A glutamate on one of the target's helices lies in the middle of this site, with hydrophobic side chains beside it and arginines farther along the same helix. The target is a DUF3052 domain-containing protein from unclassified Rhodobacterales, possibly a single domain of it, and the binder is an antibody Fv. All structures and mutation effects here are inferred from computational prediction rather than measured.

Target: MRAAWVGLPTTLGVLTLARRFARSELVTRGRDLSPGPFDMIHIFTMSQGVLEAELPEARKRLAPGGAVWVSWPALGANLPSDLTEREVRILAGECALDPAAPCQLTERWLALRLALPQSPI

Starting Fv: VH: QVQLVQSGAEVKKPGSSVKVSCKASGGTSKIYMISWVRQAPGQGLEWMGGILMGYDIPNYAQKFQGRVTITADESTSTAYMELSSLRSEDTAVYYCARRPFGKNLSAHMSIWGQGTMVTVSS VL: DIQMTQSPSTLSASVGDRVTITCRASQSIDNYLAWYQQKPGKAPKLLIYKASTLQSGVPSRFSGSGSGTEFTLTISSLQPDDFATYYCQQSWYYPLTFGGGTKVEIK

Computed backbone of the complex, before any changes:
């Protein structure tokens, strides 16, 4: 499994170790990623503008069957953010990614898995 | 001022394909959404899919997945919609429409092409 | 998918009438609702987005209201130019979906 972490908070570095990854890249900006392909790219952001810049780039770097994960602050996390689940879902649709149900990643971060579309047949 | 100009009307036989073009002019952004919407005679509007211009990432309504291919040529600011395996039920006016990518994240369509009539008859 | 139901499908009115068109969503779409006007042989024209925000250049006799699942388009005093078909569209999630339309005819 090839993974990338974009904008991972320093307090969450354990996530790169708790997962079974053959290889991973850790960058502040998605443009610094290798061309890929990646099985998973996890974007952390508080900003809609950052997600707008990052999500299409991540989409282009996915391997077949891969997914982008997006994490944004939970309500009550006391972090500045203009993102909610709705903004993530609409941007996913604009980047041709299929969202799953959201989950609580940590007390302060929500996550949404955005998969490449499946063929209808 | 952004304008969308579509290719001319087409008459097609069942089982064939049609490719409609949508050329954008005016605007300064290289990143924007083009949507394709069709309207059968006397019927309502139906979203078929679209493309994120600049990244050339197409998205499709599930009903049309497998029959529709949406592409772009960024050098000419033109999007294309190709619908294959045409049937008489595909007789419709096909519109392209544009909106900014991201921004206020309201996926309404403020700028529309003039429409392209596609008639499928034997 | 989010289904949009418009009512009525056809409405007869006279110049000067107050006209109200209703749109219902199959699930909450907050205020992510647009209204379009379409005349025969022409492309749709955006009137209102975000349920109540009037598009630039649209006459102030048009107004929109509602949130959640119930929305209305109101024409406060119908003019001859307003005889057309009106469509709502949800812009909450993909796929984007439209109501079936409301044709406003001269009485």

Numbering is sequential along each chain. Each variant is compared with the reference, the best design so far, which at first is the starting Fv.

## Serine at heavy-chain 99

We begin with serine in place of heavy-chain Arg99, a CDR-H3 residue that forms a salt bridge with that central glutamate, target Glu94. The variant shows greatly reduced predicted binding. No reliable pose emerges, probably because a short, neutral serine leaves the carboxylate without its countercharge.

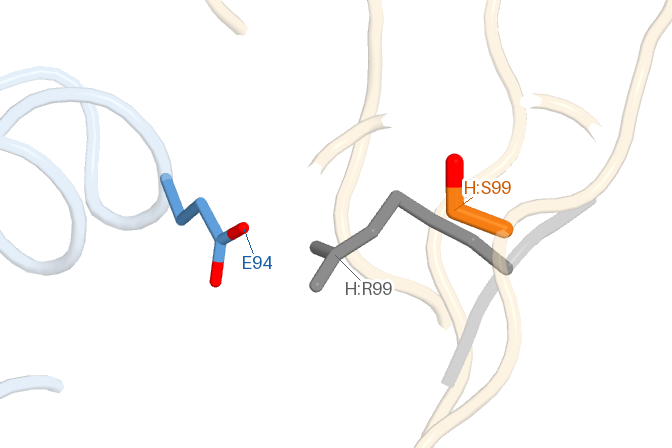
Serine (orange) in place of heavy-chain Arg99 (gray), overlaid on the reference pose with target Glu94 (blue). Dashes in these pictures mark polar contacts in a single prediction; the text goes by what most predictions agree on, which may be fewer bonds.

## Leucine at heavy-chain 101

Next is leucine in place of heavy-chain Phe101, whose ring rests against target Glu52, Pro56, Leu91, Glu94 and Cys95. The model suggests that this severely hinders recognition, and it cannot place the Fv with confidence. Leucine is still hydrophobic, but presumably cannot cover this patch as a broad, flat ring does.

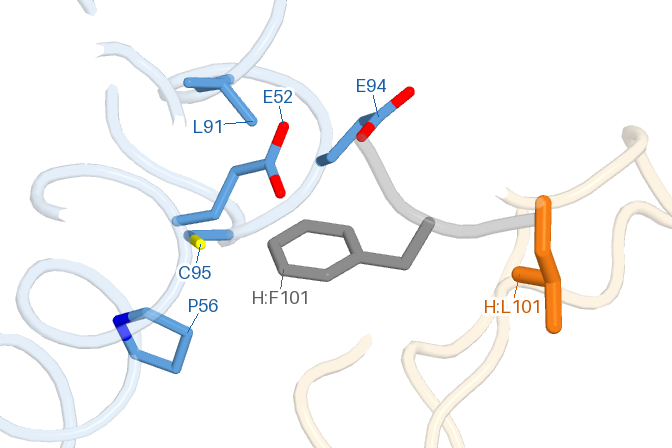
Leucine in place of heavy-chain Phe101, overlaid on the reference pose with target Glu52, Pro56, Leu91, Glu94 and Cys95.

## Tyrosine at heavy-chain 102

This variant has tyrosine in place of heavy-chain Gly102, which only grazes target Gln48, Glu52, Leu91 and Glu94. The mutation seems to hurt predicted binding badly, leaving no dependable pose. There may be no room for a ring, or the loop may need a backbone conformation that favors glycine.

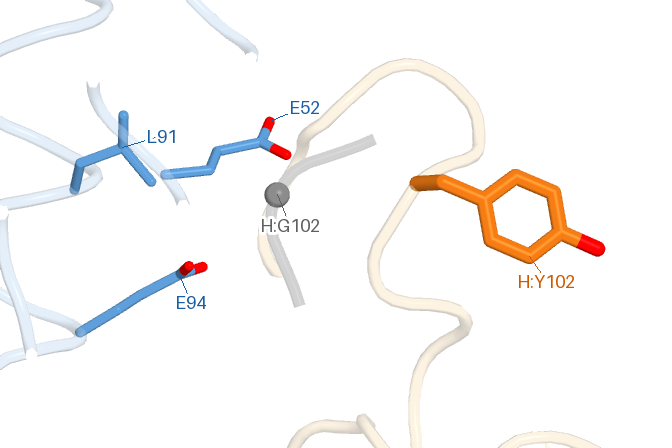
Tyrosine in place of heavy-chain Gly102, overlaid on the reference pose with target Glu52, Leu91 and Glu94.

## Isoleucine at heavy-chain 52

In CDR-H2, we have isoleucine in place of heavy-chain Leu52, which sits against target Pro56. This likely makes the Fv a much looser binder in the model, and its placement becomes uncertain. The two residues are isomers, so shape is the suspect: isoleucine branches at the beta carbon, close to the backbone.

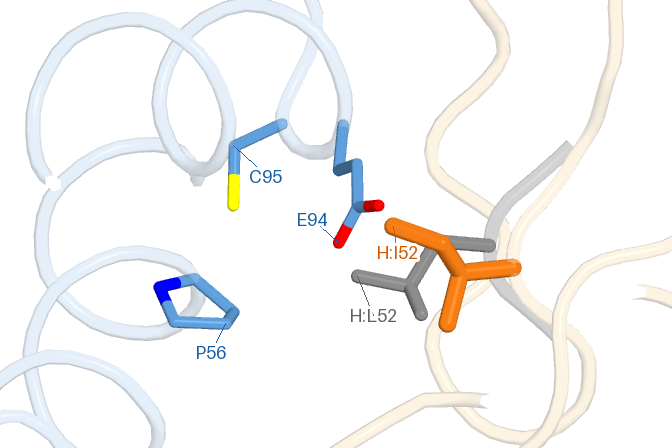
Isoleucine in place of heavy-chain Leu52, overlaid on the reference pose with target Pro56, Glu94 and Cys95.

## Valine at heavy-chain 52

The same contact with target Pro56 is probed by valine in place of heavy-chain Leu52. The model expects binding to fall steeply and finds no convincing pose. Valine is also beta-branched, and shorter, which suggests that meeting the proline takes leucine's more distant fork.

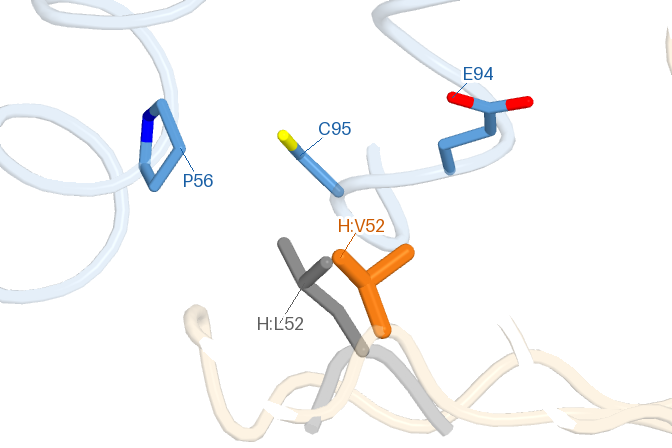
Valine in place of heavy-chain Leu52, overlaid on the reference pose with target Pro56, Glu94 and Cys95.

## Glutamate at light-chain 94

Now comes glutamate in place of light-chain Tyr94, a CDR-L3 residue lying across target Ile90, Gly93 and Glu94. Predicted binding deteriorates sharply, with no trustworthy pose. Losing the ring probably removes useful packing, and an acid beside target Glu94 may add repulsion.

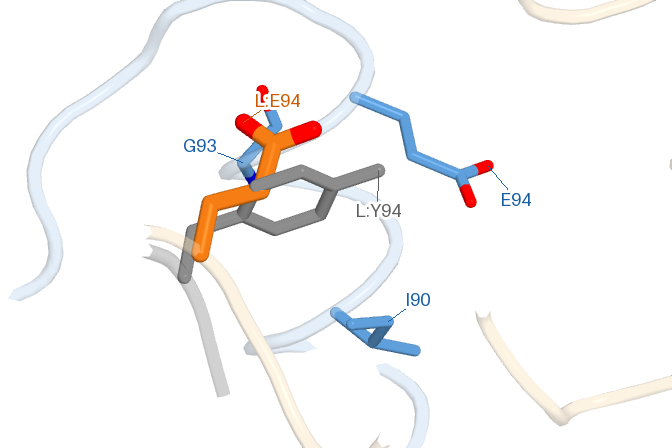
Glutamate in place of light-chain Tyr94, overlaid on the reference pose with target Ile90, Gly93 and Glu94.

## Aspartate at light-chain 92

Here we have aspartate in place of light-chain Trp92, which leans on target Arg86 and hydrogen-bonds to it through the backbone. The variant shows improved predicted binding and becomes the reference.

Asp92 forms salt bridges with target Arg86 and Arg89, plus a backbone hydrogen bond to Arg89. Light-chain Asp30 now packs and pairs with Arg86, and the heavy-chain Gly102 backbone bonds to target Glu94. In exchange, heavy-chain Leu105 and light-chain Ser91 lose their backbone bonds to Arg86, and light-chain Tyr94 leaves target Ile90. Charge complementarity with the two arginines plausibly outweighs those losses.

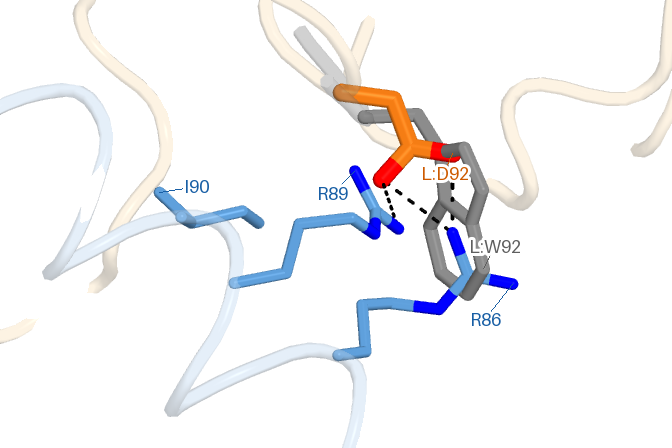
Aspartate in place of light-chain Trp92, with target Arg86, Arg89 and Ile90.

## Leucine at heavy-chain 101, with light-chain Asp92

Leucine in place of heavy-chain Phe101 returns on the new reference, where the ring still contacts target Glu52, Pro56, Leu91, Glu94 and Cys95. Our model suggests that recognition is strongly impaired, again without a reliable pose. The added salt bridges apparently cannot compensate for the ring.

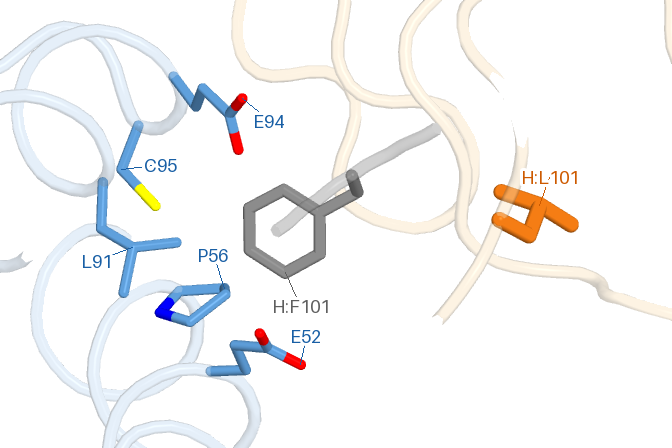
Leucine in place of heavy-chain Phe101, overlaid on the Asp92 reference pose with target Glu52, Pro56, Leu91, Glu94 and Cys95.

## Isoleucine at heavy-chain 52, with light-chain Asp92

Isoleucine in place of heavy-chain Leu52 also returns, with the leucine still against target Pro56. The mutation seems very costly to predicted binding, and the pose is unresolved. A single packing contact hardly explains so large an effect; leucine may also help shape the surrounding loops.

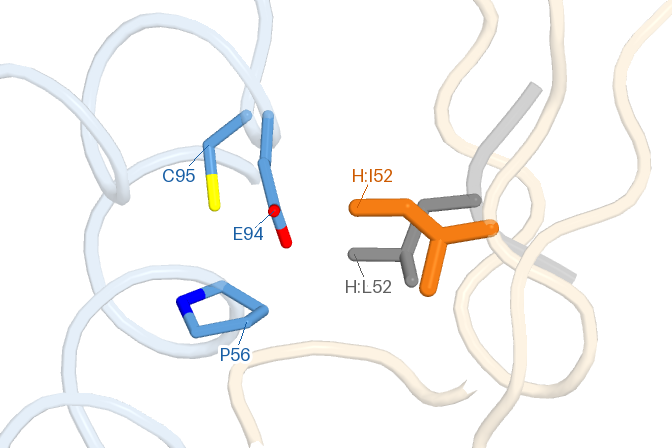
Isoleucine in place of heavy-chain Leu52, with target Pro56, Glu94 and Cys95.

## Alanine at light-chain 94

This variant carries alanine in place of light-chain Tyr94, which now covers target Gly93 and Glu94. The Fv is predicted to be a far looser binder. Alanine makes no lasting target contact, light-chain Asp92 loses both links to target Arg89, and light-chain Tyr32 comes off target Ile90. The ring may therefore steady its neighbors as well as fill the space over the target's glycine.

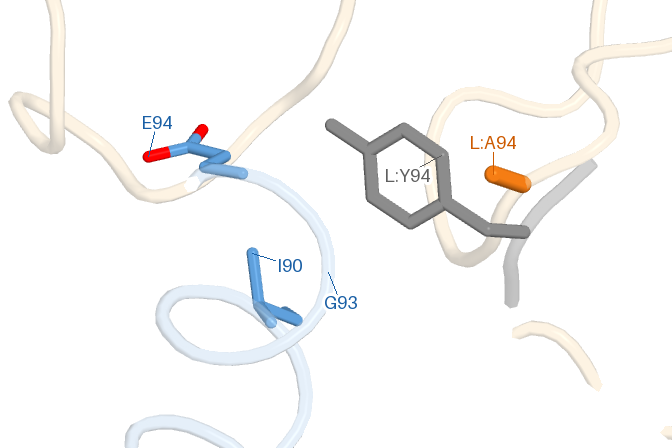
Alanine in place of light-chain Tyr94, with target Ile90, Gly93 and Glu94.

## Serine at light-chain 94

With serine in place of light-chain Tyr94, the packing on target Gly93 and Glu94 is again at issue. The model expects binding to fall, though less than with alanine. Serine has no consistent target contact, and heavy-chain Asn59 loses its hydrogen bond to the Gly93 backbone. All three replacements point to a need for the ring, while the milder penalty here may reflect light-chain Asp92 keeping hold of target Arg89.

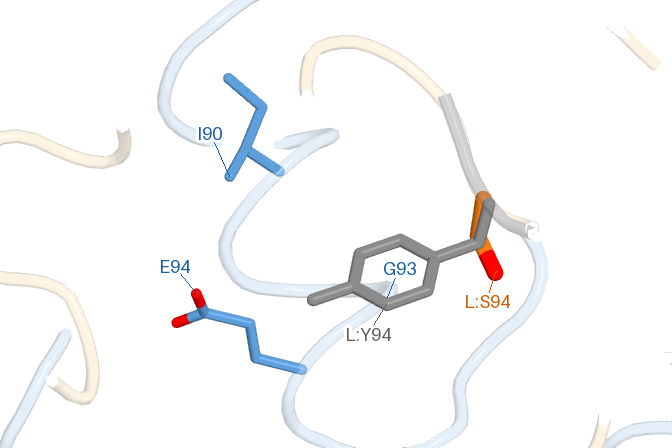
Serine in place of light-chain Tyr94, with target Ile90, Gly93 and Glu94.

## Valine at heavy-chain 101

Back in CDR-H3, we have valine in place of heavy-chain Phe101, the ring spanning the patch around target Pro56, Leu91 and Cys95. Computed binding deteriorates drastically, and the Fv finds no secure position. As with leucine, a smaller aliphatic group probably leaves the patch underfilled.

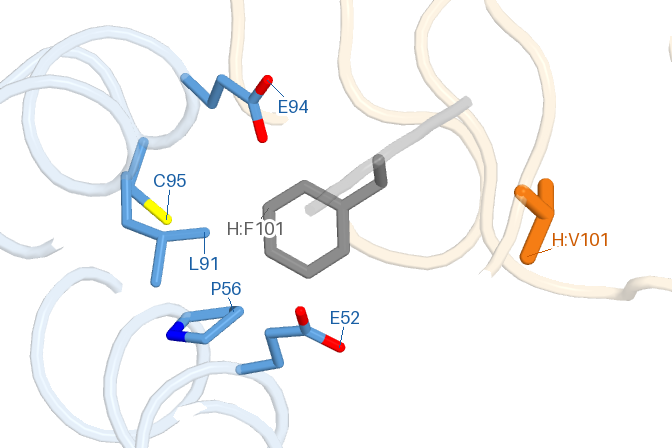
Valine in place of heavy-chain Phe101, overlaid on the reference pose with target Glu52, Pro56, Leu91, Glu94 and Cys95.

## Isoleucine at light-chain 30

In CDR-L1, the mutation is isoleucine in place of light-chain Asp30, which packs and forms a salt bridge with target Arg86. The variant shows reduced predicted binding. Isoleucine only brushes the arginine, while light-chain Tyr32 gains a hydrogen bond to it but loses target Ile90. A hydrocarbon is likely a poor substitute for an acid beside this positive charge.

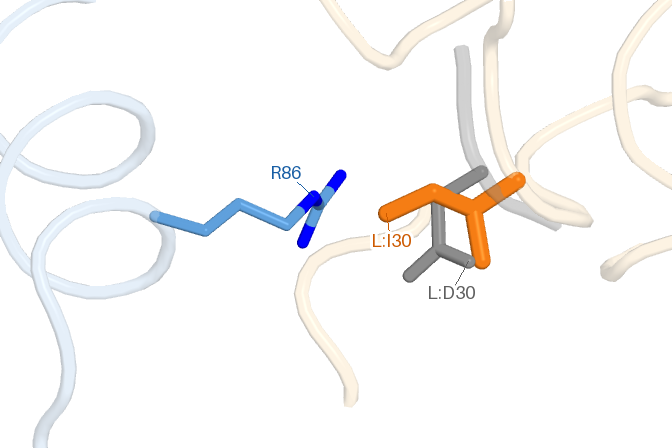
Isoleucine in place of light-chain Asp30, with target Arg86.

## Tyrosine at light-chain 92

Next comes tyrosine in place of light-chain Asp92, the partner of target Arg86 and Arg89. The model suggests that this greatly weakens recognition, and offers no credible pose. Losing both salt bridges is a likely cause, although it does not explain why the original tryptophan supported a pose without them.

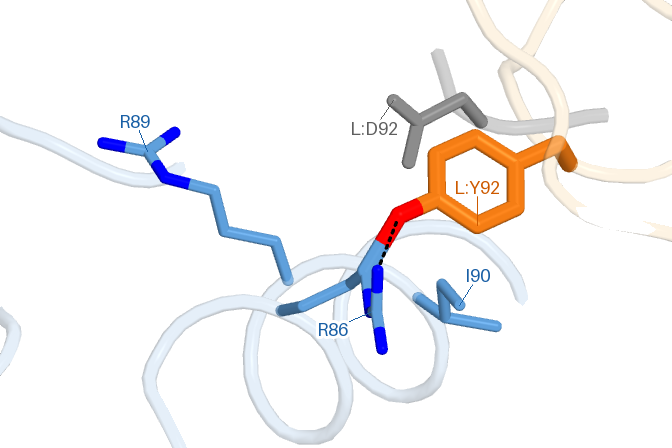
Tyrosine in place of light-chain Asp92, with target Arg86, Arg89 and Ile90.

## Leucine at heavy-chain 107

This variant has leucine in place of heavy-chain Ala107, a CDR-H3 residue with no stable target contact. The mutation seems to help predicted binding greatly, and it is kept.

Leu107 reaches target Ile90, and heavy-chain Leu105 regains its backbone bond to target Arg86. Heavy-chain Phe101 loses target Cys95, and light-chain Asp30 lets go of Arg86, so that salt bridge appears dispensable in this setting. The gain probably comes from burying hydrophobic surface that alanine is too short to reach.

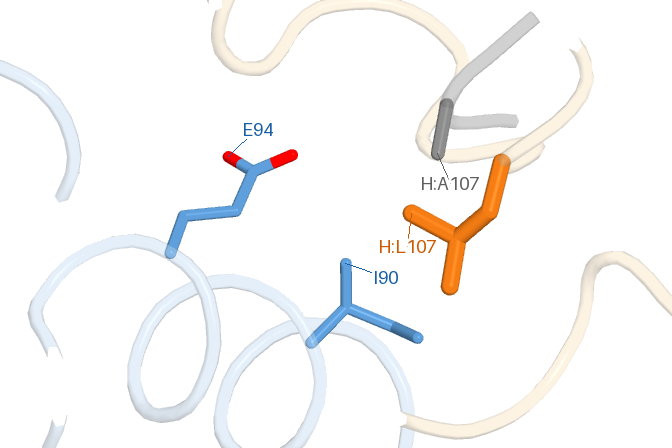
Leucine in place of heavy-chain Ala107, with target Ile90 and Glu94.

## What the target asks of a binder

The best design carries light-chain Asp92 and heavy-chain Leu107. It has a confidently modelled interface and is predicted to bind far better than the starting Fv.

Final Fv: VH: QVQLVQSGAEVKKPGSSVKVSCKASGGTSKIYMISWVRQAPGQGLEWMGGILMGYDIPNYAQKFQGRVTITADESTSTAYMELSSLRSEDTAVYYCARRPFGKNLSLHMSIWGQGTMVTVSS VL: DIQMTQSPSTLSASVGDRVTITCRASQSIDNYLAWYQQKPGKAPKLLIYKASTLQSGVPSRFSGSGSGTEFTLTISSLQPDDFATYYCQQSDYYPLTFGGGTKVEIK

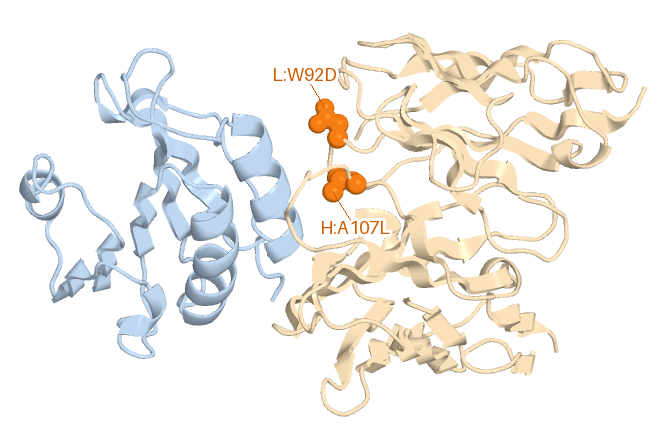
The final complex, with the target pale blue, the Fv pale orange and the mutated side chains, light-chain Asp92 and heavy-chain Leu107, as orange spheres.

The predictions favor matched charges along the target's helix: heavy-chain Arg99 against target Glu94, and light-chain Asp92 against target Arg86 and Arg89. Around these they favor closely fitted packing, with heavy-chain Phe101 over target Pro56 and Leu91, heavy-chain Leu52 on Pro56, heavy-chain Leu107 on target Ile90, and light-chain Tyr94 over target Gly93 and Glu94.

They disfavor removing either charge, smaller aliphatic groups at heavy-chain 101, beta-branching at heavy-chain 52, a bulky ring replacing heavy-chain Gly102, and small or acidic residues at light-chain 94. Near target Arg86, an acid is also preferred to isoleucine at light-chain 30, at least while the two are in contact.